Researcher: The surface in question is a patch of helices and connecting loops on the phosphopantetheine-binding protein from Methylosinus. It mixes small and greasy side chains with charged ones, and a nanobody covers it, mostly with its second and third binding loops (CDR2 and CDR3). Numbering runs sequentially along each chain.

Target sequence: MADDPQEKAKLVEEIIEVIAAEGMVDRTKVTPDATIESLDLKSVDIVMILTALEEKFNVYIPMDGSLQDAKTVEALIGAIAEYVMKEREKQ

Starting nanobody: QVQLVETGGGLVQAGGSLRLSCVASGGTLVITEMGWFRQAPGKERDFVAGIFIDTGFSYYQDSVKGRFTISRDNAKNTVYLQMNSLKPEDTAVYYCKATVSRSRSDPNRSDVWGRGTLVTVSS

Backbone model:
């Protein structure tokens, strides 16, 4: 019933990999307190990251308030991970 | 051949704090993730907290969120579990676990466990 924290952890790791690859950033800089600005990620990078995540997880990820309101990488990744987990429960 | 040694367990009164340490040594494999599990007598080993070594992202079992903090010191190959506001139900043997691989992108992963350290919380 409750979310498996280790399943969420694996998802977070996969999301970090995509952010680093598509954003062309050093993985070690993708830390919880990092920001979109500190990683020098532009709008096009965000679109490419989301597209790659949609393909990887076979889901559609809408740019809604949770994703648009995220200030830190931790918040952004958390929102994406929760959305993907919710979509997996529907199946 | 990675080996894990836990320290910092002991007896503490409810409401108190303890800090556990887990030192990793040996081996040629990359440690990608470390975490803490606990096992009370007669119960299964339960997840407590985990941390990704290269980024510092951490995650927690709901029952310990806000009270426990996992952290890392990569220069010392050590992770810590700061346990605050301890309750009698936190009494358990706490085990350190490390996930290792040949590289961060390599899907071949295996787990290494420490020997455990006892934490007793008295009421």
């Amino acid at each position: 019933m409750a979310d498996d924290p280790q399943e969420k952890a694996k998802l977070v790791e996969e999301i970090i990999e995509v952010i680093a690859a598509e954003g062309m950033v050093d993985r070690t800089k993708v830390t919880p307190d990092a920001t979109i600005e500190s990683l020098d990620l532009k709008s096009v990078d965000i679109v490419m990251i989301l597209t790659a995540l949609e393909e990887k997880f076979n889901v559609y990820i809408p740019m809604d308030g949770s994703l648009q309101d995220a200030k830190t990488v931790e918040a952004l990744i958390g929102a994406i991970a929760e959305y993907v987990m919710k979509e997996r429960e529907k199946q | 051949q990675v080996q894990l040694v836990e320290t910092g367990g002991g007896l503490v009164q409810a409401g108190g704090s303890l800090r556990l340490s887990c030192v990793a040594s040996g081996g040629t494999l990359v440690i990608t993730e470390m975490g803490w599990f606990r096992q009370a007598p007669g119960k299964e080993r339960d997840f407590v907290a985990g941390i990704f070594i290269d980024t510092g992202f951490s995650y927690y079992q709901d029952s310990v969120k806000g009270r426990f903090t996992i952290s890392r010191d990569n220069a010392k190959n050590t992770v810590y579990l700061q346990m605050n506001s301890l309750k009698p139900e936190d009494t358990a043997v706490y085990y350190c676990k490390a996930t290792v691989s040949r590289s961060r992108s390599d899907p071949n992963r295996s787990d290494v466990w420490g020997r455990g350290t006892l934490v007793t919380v008295s009421s």

What holds the two together at the outset?

Modeller: The binder's CDR2 does most of the work. Its Phe52 rests on target Ala9, Val12 and Glu13, and its Phe57 sits among target Val12, Ile16, Thr31, Pro32, Glu74 and Ile77. Binder Tyr59 covers target Gln6 and Ala9, while binder Asp54 forms a salt bridge with target Arg27. In CDR3, binder Arg109 pairs with target Glu13, but binder Arg104 lies near target Arg27, which has the same charge. Binder Glu33, in CDR1, is likewise close to target Glu13. Framework residues Phe37 and Phe47 touch target Gln6, and Phe47 also reaches target Pro5. Everything here, structures and outcomes alike, is computed by a prediction model; no experiment has tested it.

Researcher: The first candidate has two replacements in CDR2: valine in place of Phe52 and leucine in place of Phe57. What happens?

Modeller: Those two rings cover the greasy stretch from target Ala9 to Ile77. With both gone, the modelled interface deteriorates sharply, and the parent sequence stays as it was. The complex can't be placed reliably, so there are no new contacts to read. Losing two aromatic rings at once probably leaves too little greasy surface, though the pair can't say which loss matters more.

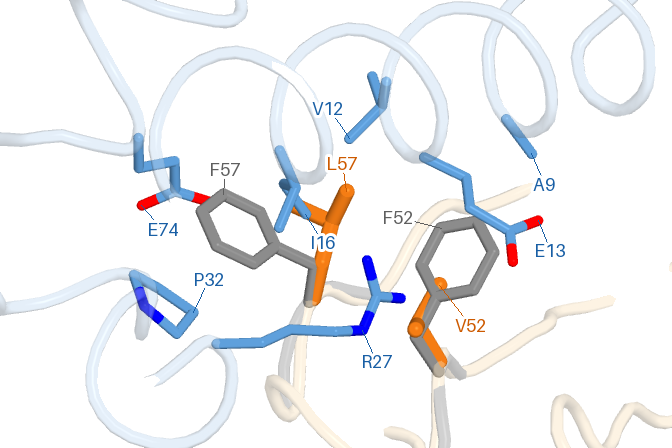
Valine in place of Phe52 and leucine in place of Phe57, laid onto the earlier design's pose, with the old side chains in gray, the new ones in orange and target Ala9, Val12, Glu13, Ile16, Arg27, Pro32 and Glu74 in blue. Dashes in these pictures mark polar contacts in a single prediction; the description keeps to bonds found in a majority of the models.

Researcher: Next, valine in place of Gly56 and phenylalanine in place of Tyr59, both in CDR2. Is a hydroxyl worth keeping there?

Modeller: Gly56 only grazes target Pro32, and Tyr59 lies on target Gln6 and Ala9. This candidate is predicted to bind much better, so it becomes the parent sequence with both replacements. Val56 now rests on target Pro32, and Phe59 covers target Ala9 and Val12. Binder Phe52 also reaches target Ile16, and binder Glu33 is no longer crowded against target Glu13. Added greasy contact probably helps, but the two replacements can't be credited separately.

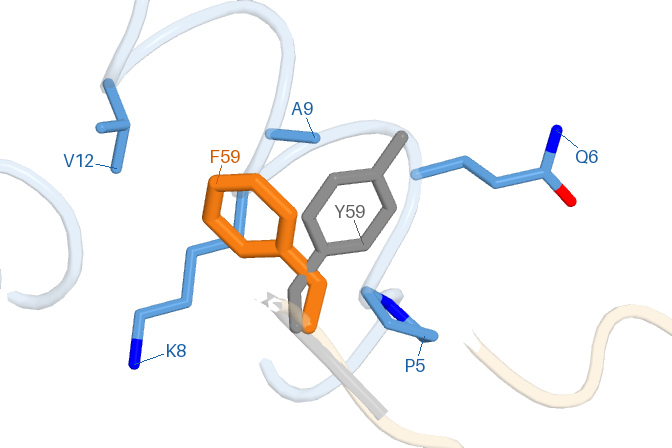
Phenylalanine in place of Tyr59, near target Pro5, Gln6, Lys8, Ala9 and Val12.

Researcher: From that parent, consider tryptophan in place of Asp54. Could a large ring do more than a small acid?

Modeller: Asp54 holds the salt bridge with target Arg27. The modelled interaction gets far weaker with tryptophan, and the replacement is dropped. No dependable arrangement emerges. The simplest inference is charge: tryptophan can't pair with an arginine as an acid does.

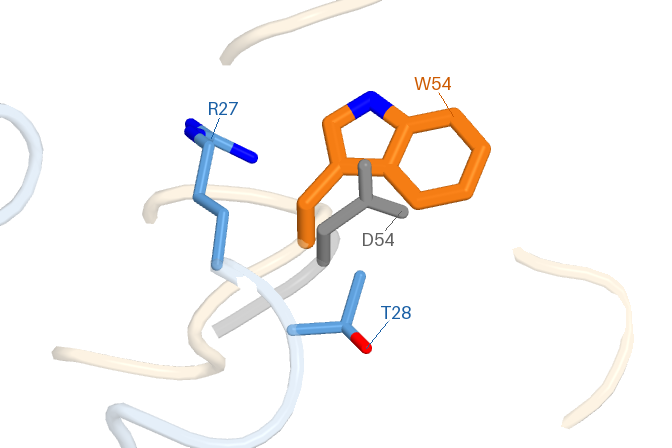
Tryptophan in place of Asp54, laid onto the earlier design's pose, with target Arg27 and Thr28.

Researcher: What about isoleucine in place of Phe59, which keeps the site greasy but removes the ring?

Modeller: Phe59 covers target Ala9 and Val12. The replacement is predicted to be severely damaging, so Phe59 remains. The new side chain's contacts can't be trusted. As this is a single change, the loss belongs to it, and it suggests that greasiness alone is not enough where a flat ring had been.

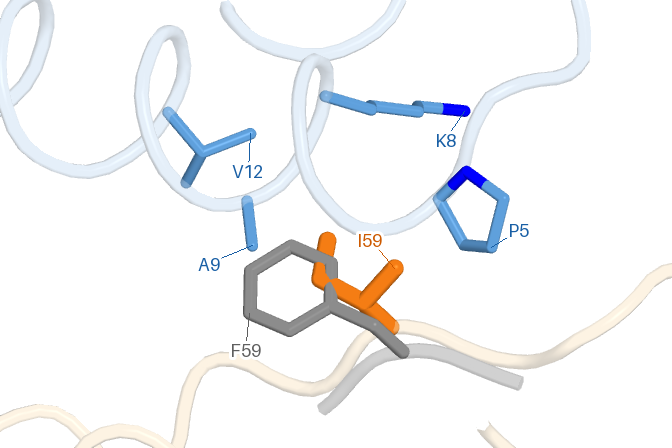
Isoleucine in place of Phe59, near target Pro5, Lys8, Ala9 and Val12.

Researcher: Now a pair: leucine in place of Phe52, and tyrosine in place of Phe59, which restores the starting residue there.

Modeller: Phe52 touches target Ala9, Val12, Glu13 and Ile16, next to Phe59 on Ala9 and Val12. The predicted effect is strongly negative, and neither replacement is kept. The model settles on no reliable pose. One ring is lost and the other gains a polar group, so greasy contact may fall at both places, but the shares are unknown.

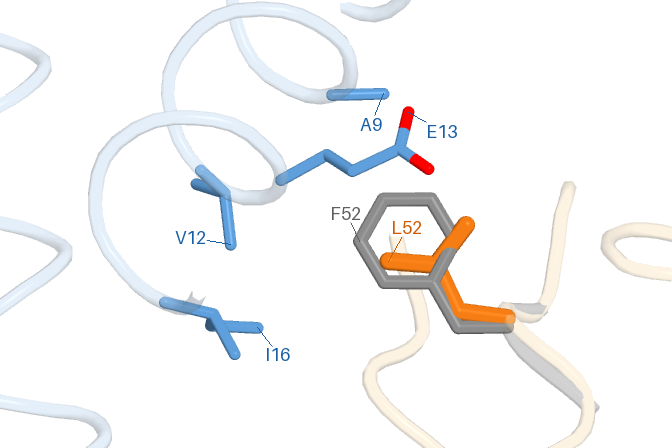
Leucine in place of Phe52, laid onto the earlier design's pose, with target Ala9, Val12, Glu13 and Ile16.

Researcher: Another pair in the same loop: isoleucine in place of Thr55 and valine in place of Phe59. Does extra grease at one place offset a smaller side chain at the other?

Modeller: Thr55 touches target Val30, and Phe59 again covers Ala9 and Val12. This candidate is predicted to bind much worse, leaving the parent sequence unchanged. Its contacts are too uncertain to describe. The missing ring at position 59 is a plausible cause, in keeping with the isoleucine result, but the part played by Ile55 is unresolved.

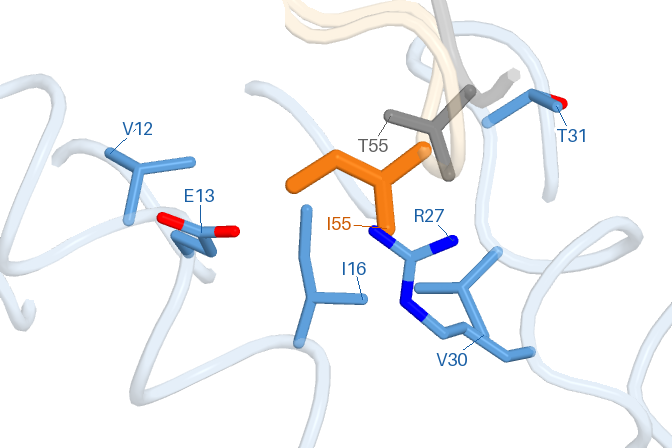
Isoleucine in place of Thr55, laid onto the earlier design's pose, with target Val12, Glu13, Ile16, Arg27, Val30 and Thr31.

Researcher: Three replacements come next: histidine in place of Phe52, tryptophan in place of Phe59, and lysine in place of Arg109 in CDR3.

Modeller: The two phenylalanines cover the helix from target Ala9 to Ile16, and Arg109 pairs with target Glu13. Together, the replacements make the modelled interface deteriorate badly, and all three are discarded. No trustworthy contacts replace the old ones. Histidine is more polar than phenylalanine, which may suit this greasy patch poorly. Lysine keeps the positive charge, so charge loss doesn't explain the result, and no single change can be blamed.

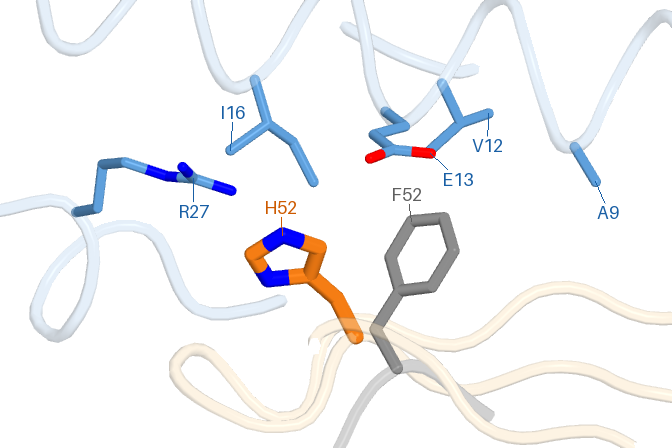
Histidine in place of Phe52, near target Ala9, Val12, Glu13, Ile16 and Arg27.

Researcher: Then tyrosine in place of Phe52, with asparagine in place of Phe57.

Modeller: Phe52 touches target Ala9, Val12, Glu13 and Ile16; Phe57 has the broad contact running from Val12 to Ile77. The pair is predicted to be highly damaging, so both phenylalanines stay. The binding arrangement is left unclear. Small, polar asparagine seems a poor substitute for a ring among greasy neighbors, though Tyr52 may contribute too.

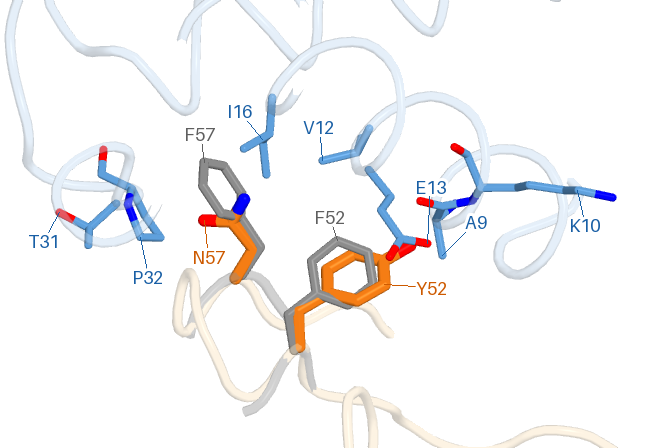
Tyrosine in place of Phe52 and asparagine in place of Phe57, laid onto the earlier design's pose, with target Ala9, Lys10, Val12, Glu13, Ile16, Thr31 and Pro32.

Researcher: Suppose the same two replacements are joined by a third, tyrosine in place of Val56. Can a ring there compensate?

Modeller: Val56 rests on target Pro32, beside the contacts just described for Phe52 and Phe57. The modelled interaction again gets much weaker, and the parent sequence is retained. There is still no reliable pose. Tyr56 doesn't rescue the pair, which is consistent with a lasting cost from losing greasy surface at position 57, but its own effect can't be isolated.

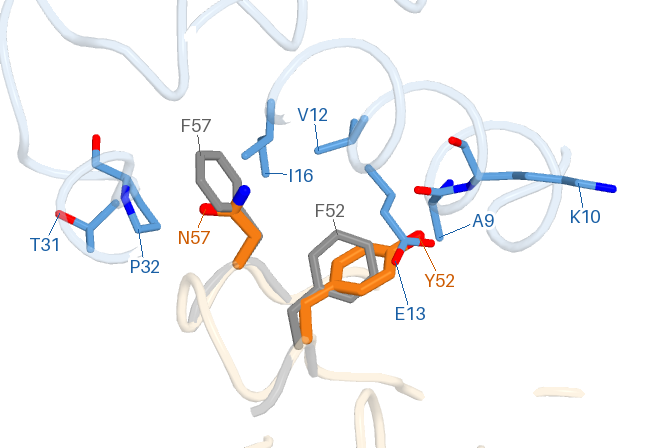
Tyrosine in place of Phe52 and asparagine in place of Phe57, laid onto the earlier design's pose, with target Ala9, Lys10, Val12, Glu13, Ile16, Thr31 and Pro32.

Researcher: Back to a single replacement: leucine in place of Phe59.

Modeller: Phe59 still lies over target Ala9 and Val12. Leucine is predicted to bind far worse, so it isn't carried forward. Nothing firm can be said about its contacts. Like isoleucine, it is greasy but has no aromatic ring, and that shared difference is the likeliest reason.

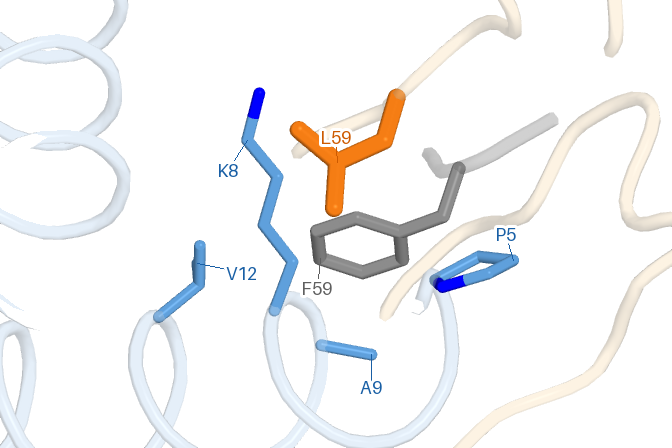
Leucine in place of Phe59, near target Pro5, Lys8, Ala9 and Val12.

Researcher: And leucine in place of Phe57, this time on its own?

Modeller: Phe57 touches target Val12, Ile16, Thr31, Pro32, Glu74 and Ile77. The predicted effect is heavily negative, and Phe57 stays. The pose is lost to confident modelling. Here position 57 is isolated: a greasy but smaller, non-aromatic side chain probably can't cover so many neighbors.

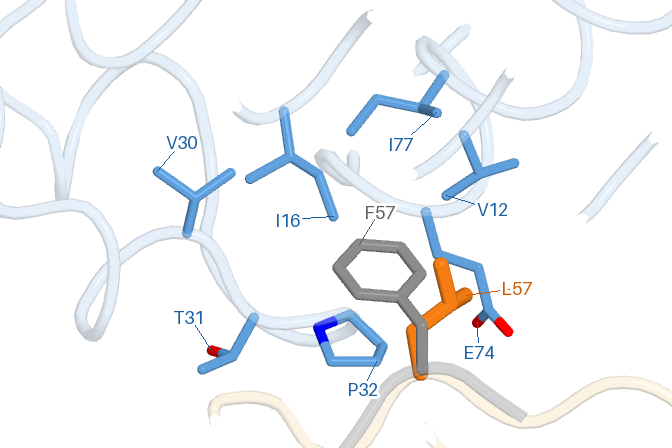
Leucine in place of Phe57, laid onto the earlier design's pose, with target Val12, Ile16, Val30, Thr31, Pro32, Glu74 and Ile77.

Researcher: Moving to CDR3, consider tyrosine in place of Arg104.

Modeller: Arg104 makes only marginal contact with target Arg27. The modelled interface improves plainly, and tyrosine joins the parent sequence. Tyr104 now lies against target Arg27. The replacement removes one of two like charges and offers an aromatic surface, either of which may explain the gain.

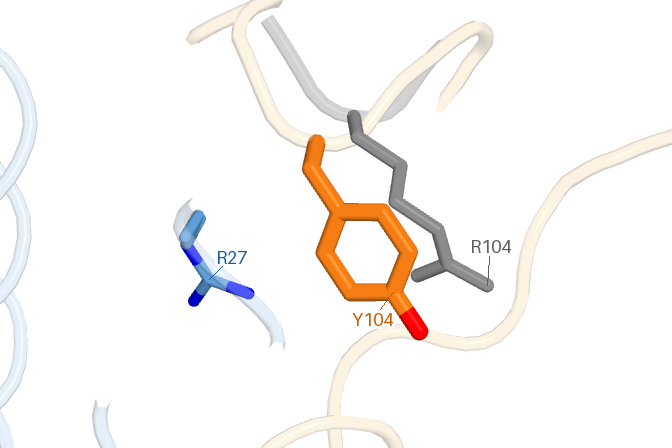
Tyrosine in place of Arg104, near target Arg27.

Researcher: With Tyr104 in place, try leucine in place of Phe52 alone.

Modeller: Phe52 touches target Ala9, Val12, Glu13 and Ile16. The replacement is predicted to be tolerated, with essentially no change, so the parent sequence keeps Phe52. Leu52 touches only target Glu13, while binder Asp54 gains contact with target Thr28. That gain may offset some of the lost contact, but the contacts don't settle why the balance is so even.

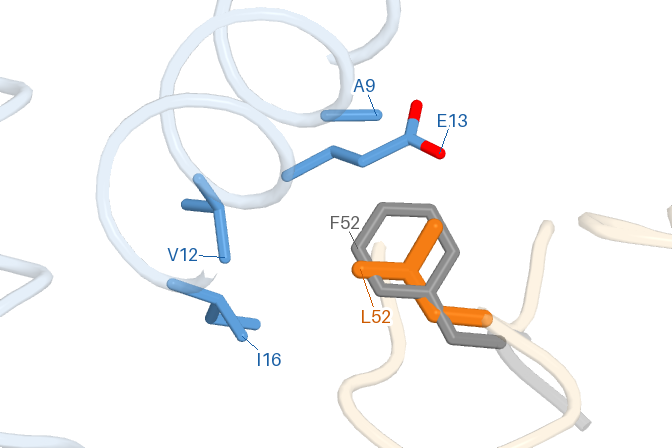
Leucine in place of Phe52, near target Ala9, Val12, Glu13 and Ile16.

Researcher: Next, three together: leucine in place of Phe52, aspartate in place of Phe59, and phenylalanine in place of Tyr104.

Modeller: Phe52 and Phe59 cover the helix around target Ala9 and Val12, and Tyr104 touches target Arg27. This candidate is predicted to be extremely damaging, and none of it is kept. No contacts can be assigned with confidence. Leu52 alone was tolerated, so suspicion falls on the others; a charged aspartate in a greasy spot is the more obvious concern, but Phe104 isn't cleared.

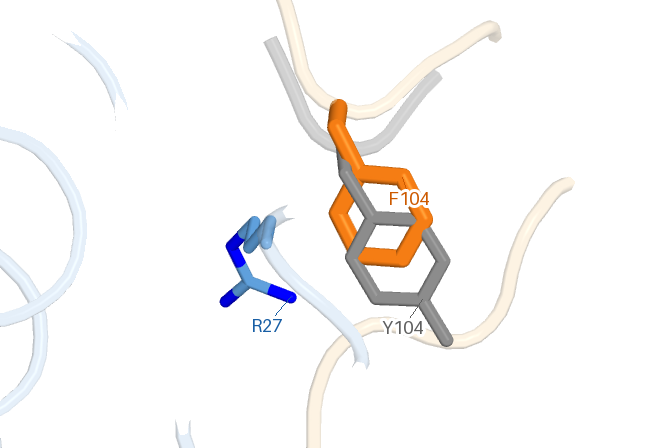
Phenylalanine in place of Tyr104, laid onto the earlier design's pose, with target Arg27.

Researcher: Now isoleucine in place of Thr32 in CDR1, leucine in place of Phe52, and isoleucine in place of Ser110 in CDR3.

Modeller: Thr32 and Ser110 have no steady contact with the target, while Phe52 has its usual four neighbors. The combination is predicted to be advantageous by a plain margin, and all three replacements enter the parent sequence. Ile32 touches target Glu13, and Leu52 touches Val12 and Glu13. Ile110 still has no steady contact. Elsewhere, binder Asp54 reaches target Thr28 and binder Tyr104 reaches target Glu17. Leu52 alone was neutral, so the gain probably depends on its new companions, but their shares are unknown.

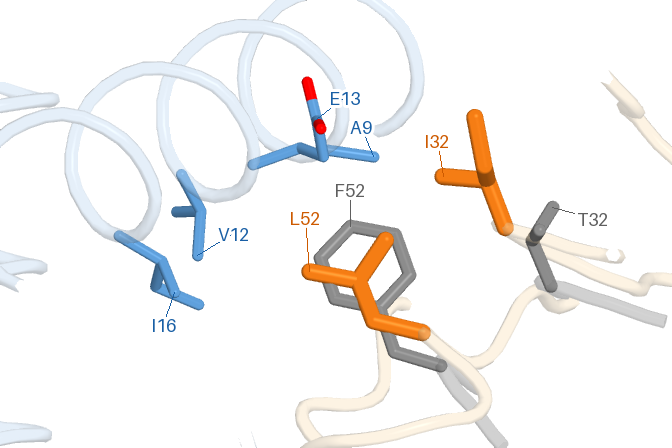
Isoleucine in place of Thr32 and leucine in place of Phe52, near target Ala9, Val12, Glu13 and Ile16.

Researcher: On this parent, take arginine in place of Phe57 together with phenylalanine in place of Tyr104.

Modeller: Phe57 retains its broad contact from target Val12 to Ile77, and Tyr104 touches Glu17 and Arg27. The modelled interaction becomes much weaker, and both replacements are rejected. The new arrangement can't be resolved. A charged arginine probably fits badly among greasy neighbors, although Phe104 may also play a part.

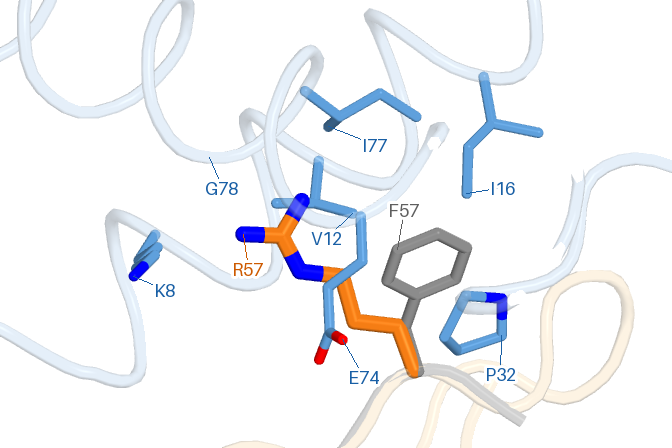
Arginine in place of Phe57, laid onto the earlier design's pose, with target Lys8, Val12, Ile16, Pro32, Glu74, Ile77 and Gly78.

Researcher: And tyrosine in place of Phe59 with arginine in place of Tyr104, which returns both positions to their starting residues?

Modeller: Phe59 now touches target Lys8, Ala9 and Val12, and Tyr104 touches Glu17 and Arg27. The modelled interface deteriorates greatly, so the parent sequence stands. No dependable contacts are seen. Returning arginine to a place near target Arg27 probably restores an unfavorable like charge, but the effect of Tyr59 can't be separated from it.

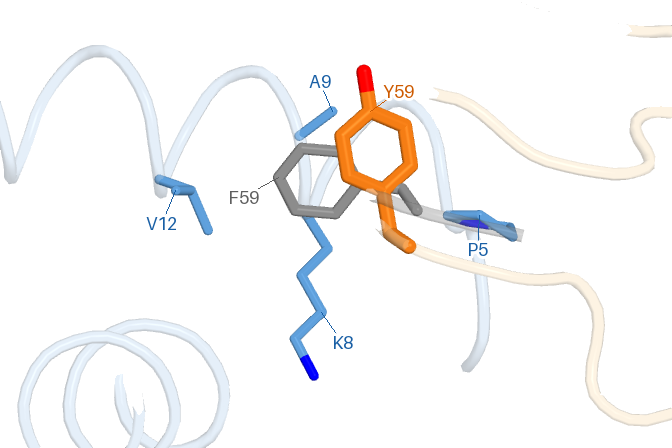
Tyrosine in place of Phe59, near target Pro5, Lys8, Ala9 and Val12.

Researcher: Which sequence comes out best overall?

Modeller: The parent sequence that gained Ile32, Leu52 and Ile110. It also carries Val56, Phe59 and Tyr104, and it is predicted to bind much better than the starting nanobody, with a confidently modelled interface.

Best sequence: QVQLVETGGGLVQAGGSLRLSCVASGGTLVIIEMGWFRQAPGKERDFVAGILIDTVFSFYQDSVKGRFTISRDNAKNTVYLQMNSLKPEDTAVYYCKATVSRSYSDPNRIDVWGRGTLVTVSS

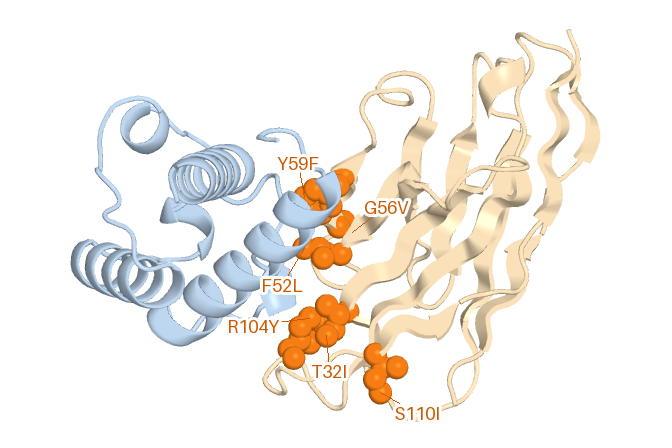
The whole final complex, with the target in pale blue, the binder in pale orange, and the side chains that differ from the start as orange spheres.

Researcher: So what does this target want from a binder?

Modeller: The predictions favor an aromatic, greasy core in CDR2. Phe57 matters most clearly: leucine alone is damaging there, and the candidates with asparagine or arginine also do badly. Position 59 favors phenylalanine. Leucine and isoleucine each fail alone, and valine, aspartate and tryptophan appear only in failed combinations. Tyrosine works there in the starting design, but does poorly in later combinations. Position 52 is more forgiving, since leucine is tolerated once Tyr104 is present. Val56 suits target Pro32, though its benefit was never separated from that of Phe59.

Around that core, charge needs matching. An acid at position 54 should be kept for target Arg27. Binder Arg109 pairs with target Glu13 and is sensibly left alone, though its only replacement, lysine, came with other changes. At position 104, tyrosine is favored over arginine beside target Arg27; phenylalanine remains unresolved. Ile32 adds contact with target Glu13, but its value is known only in company with Leu52 and Ile110. Framework Phe37 and Phe47 contribute contacts near target Pro5 and Gln6, but were never varied.

What to avoid, then, is shrinking or charging the side chain at position 57 or 59, giving up the acid at 54, or placing a positive charge beside target Arg27.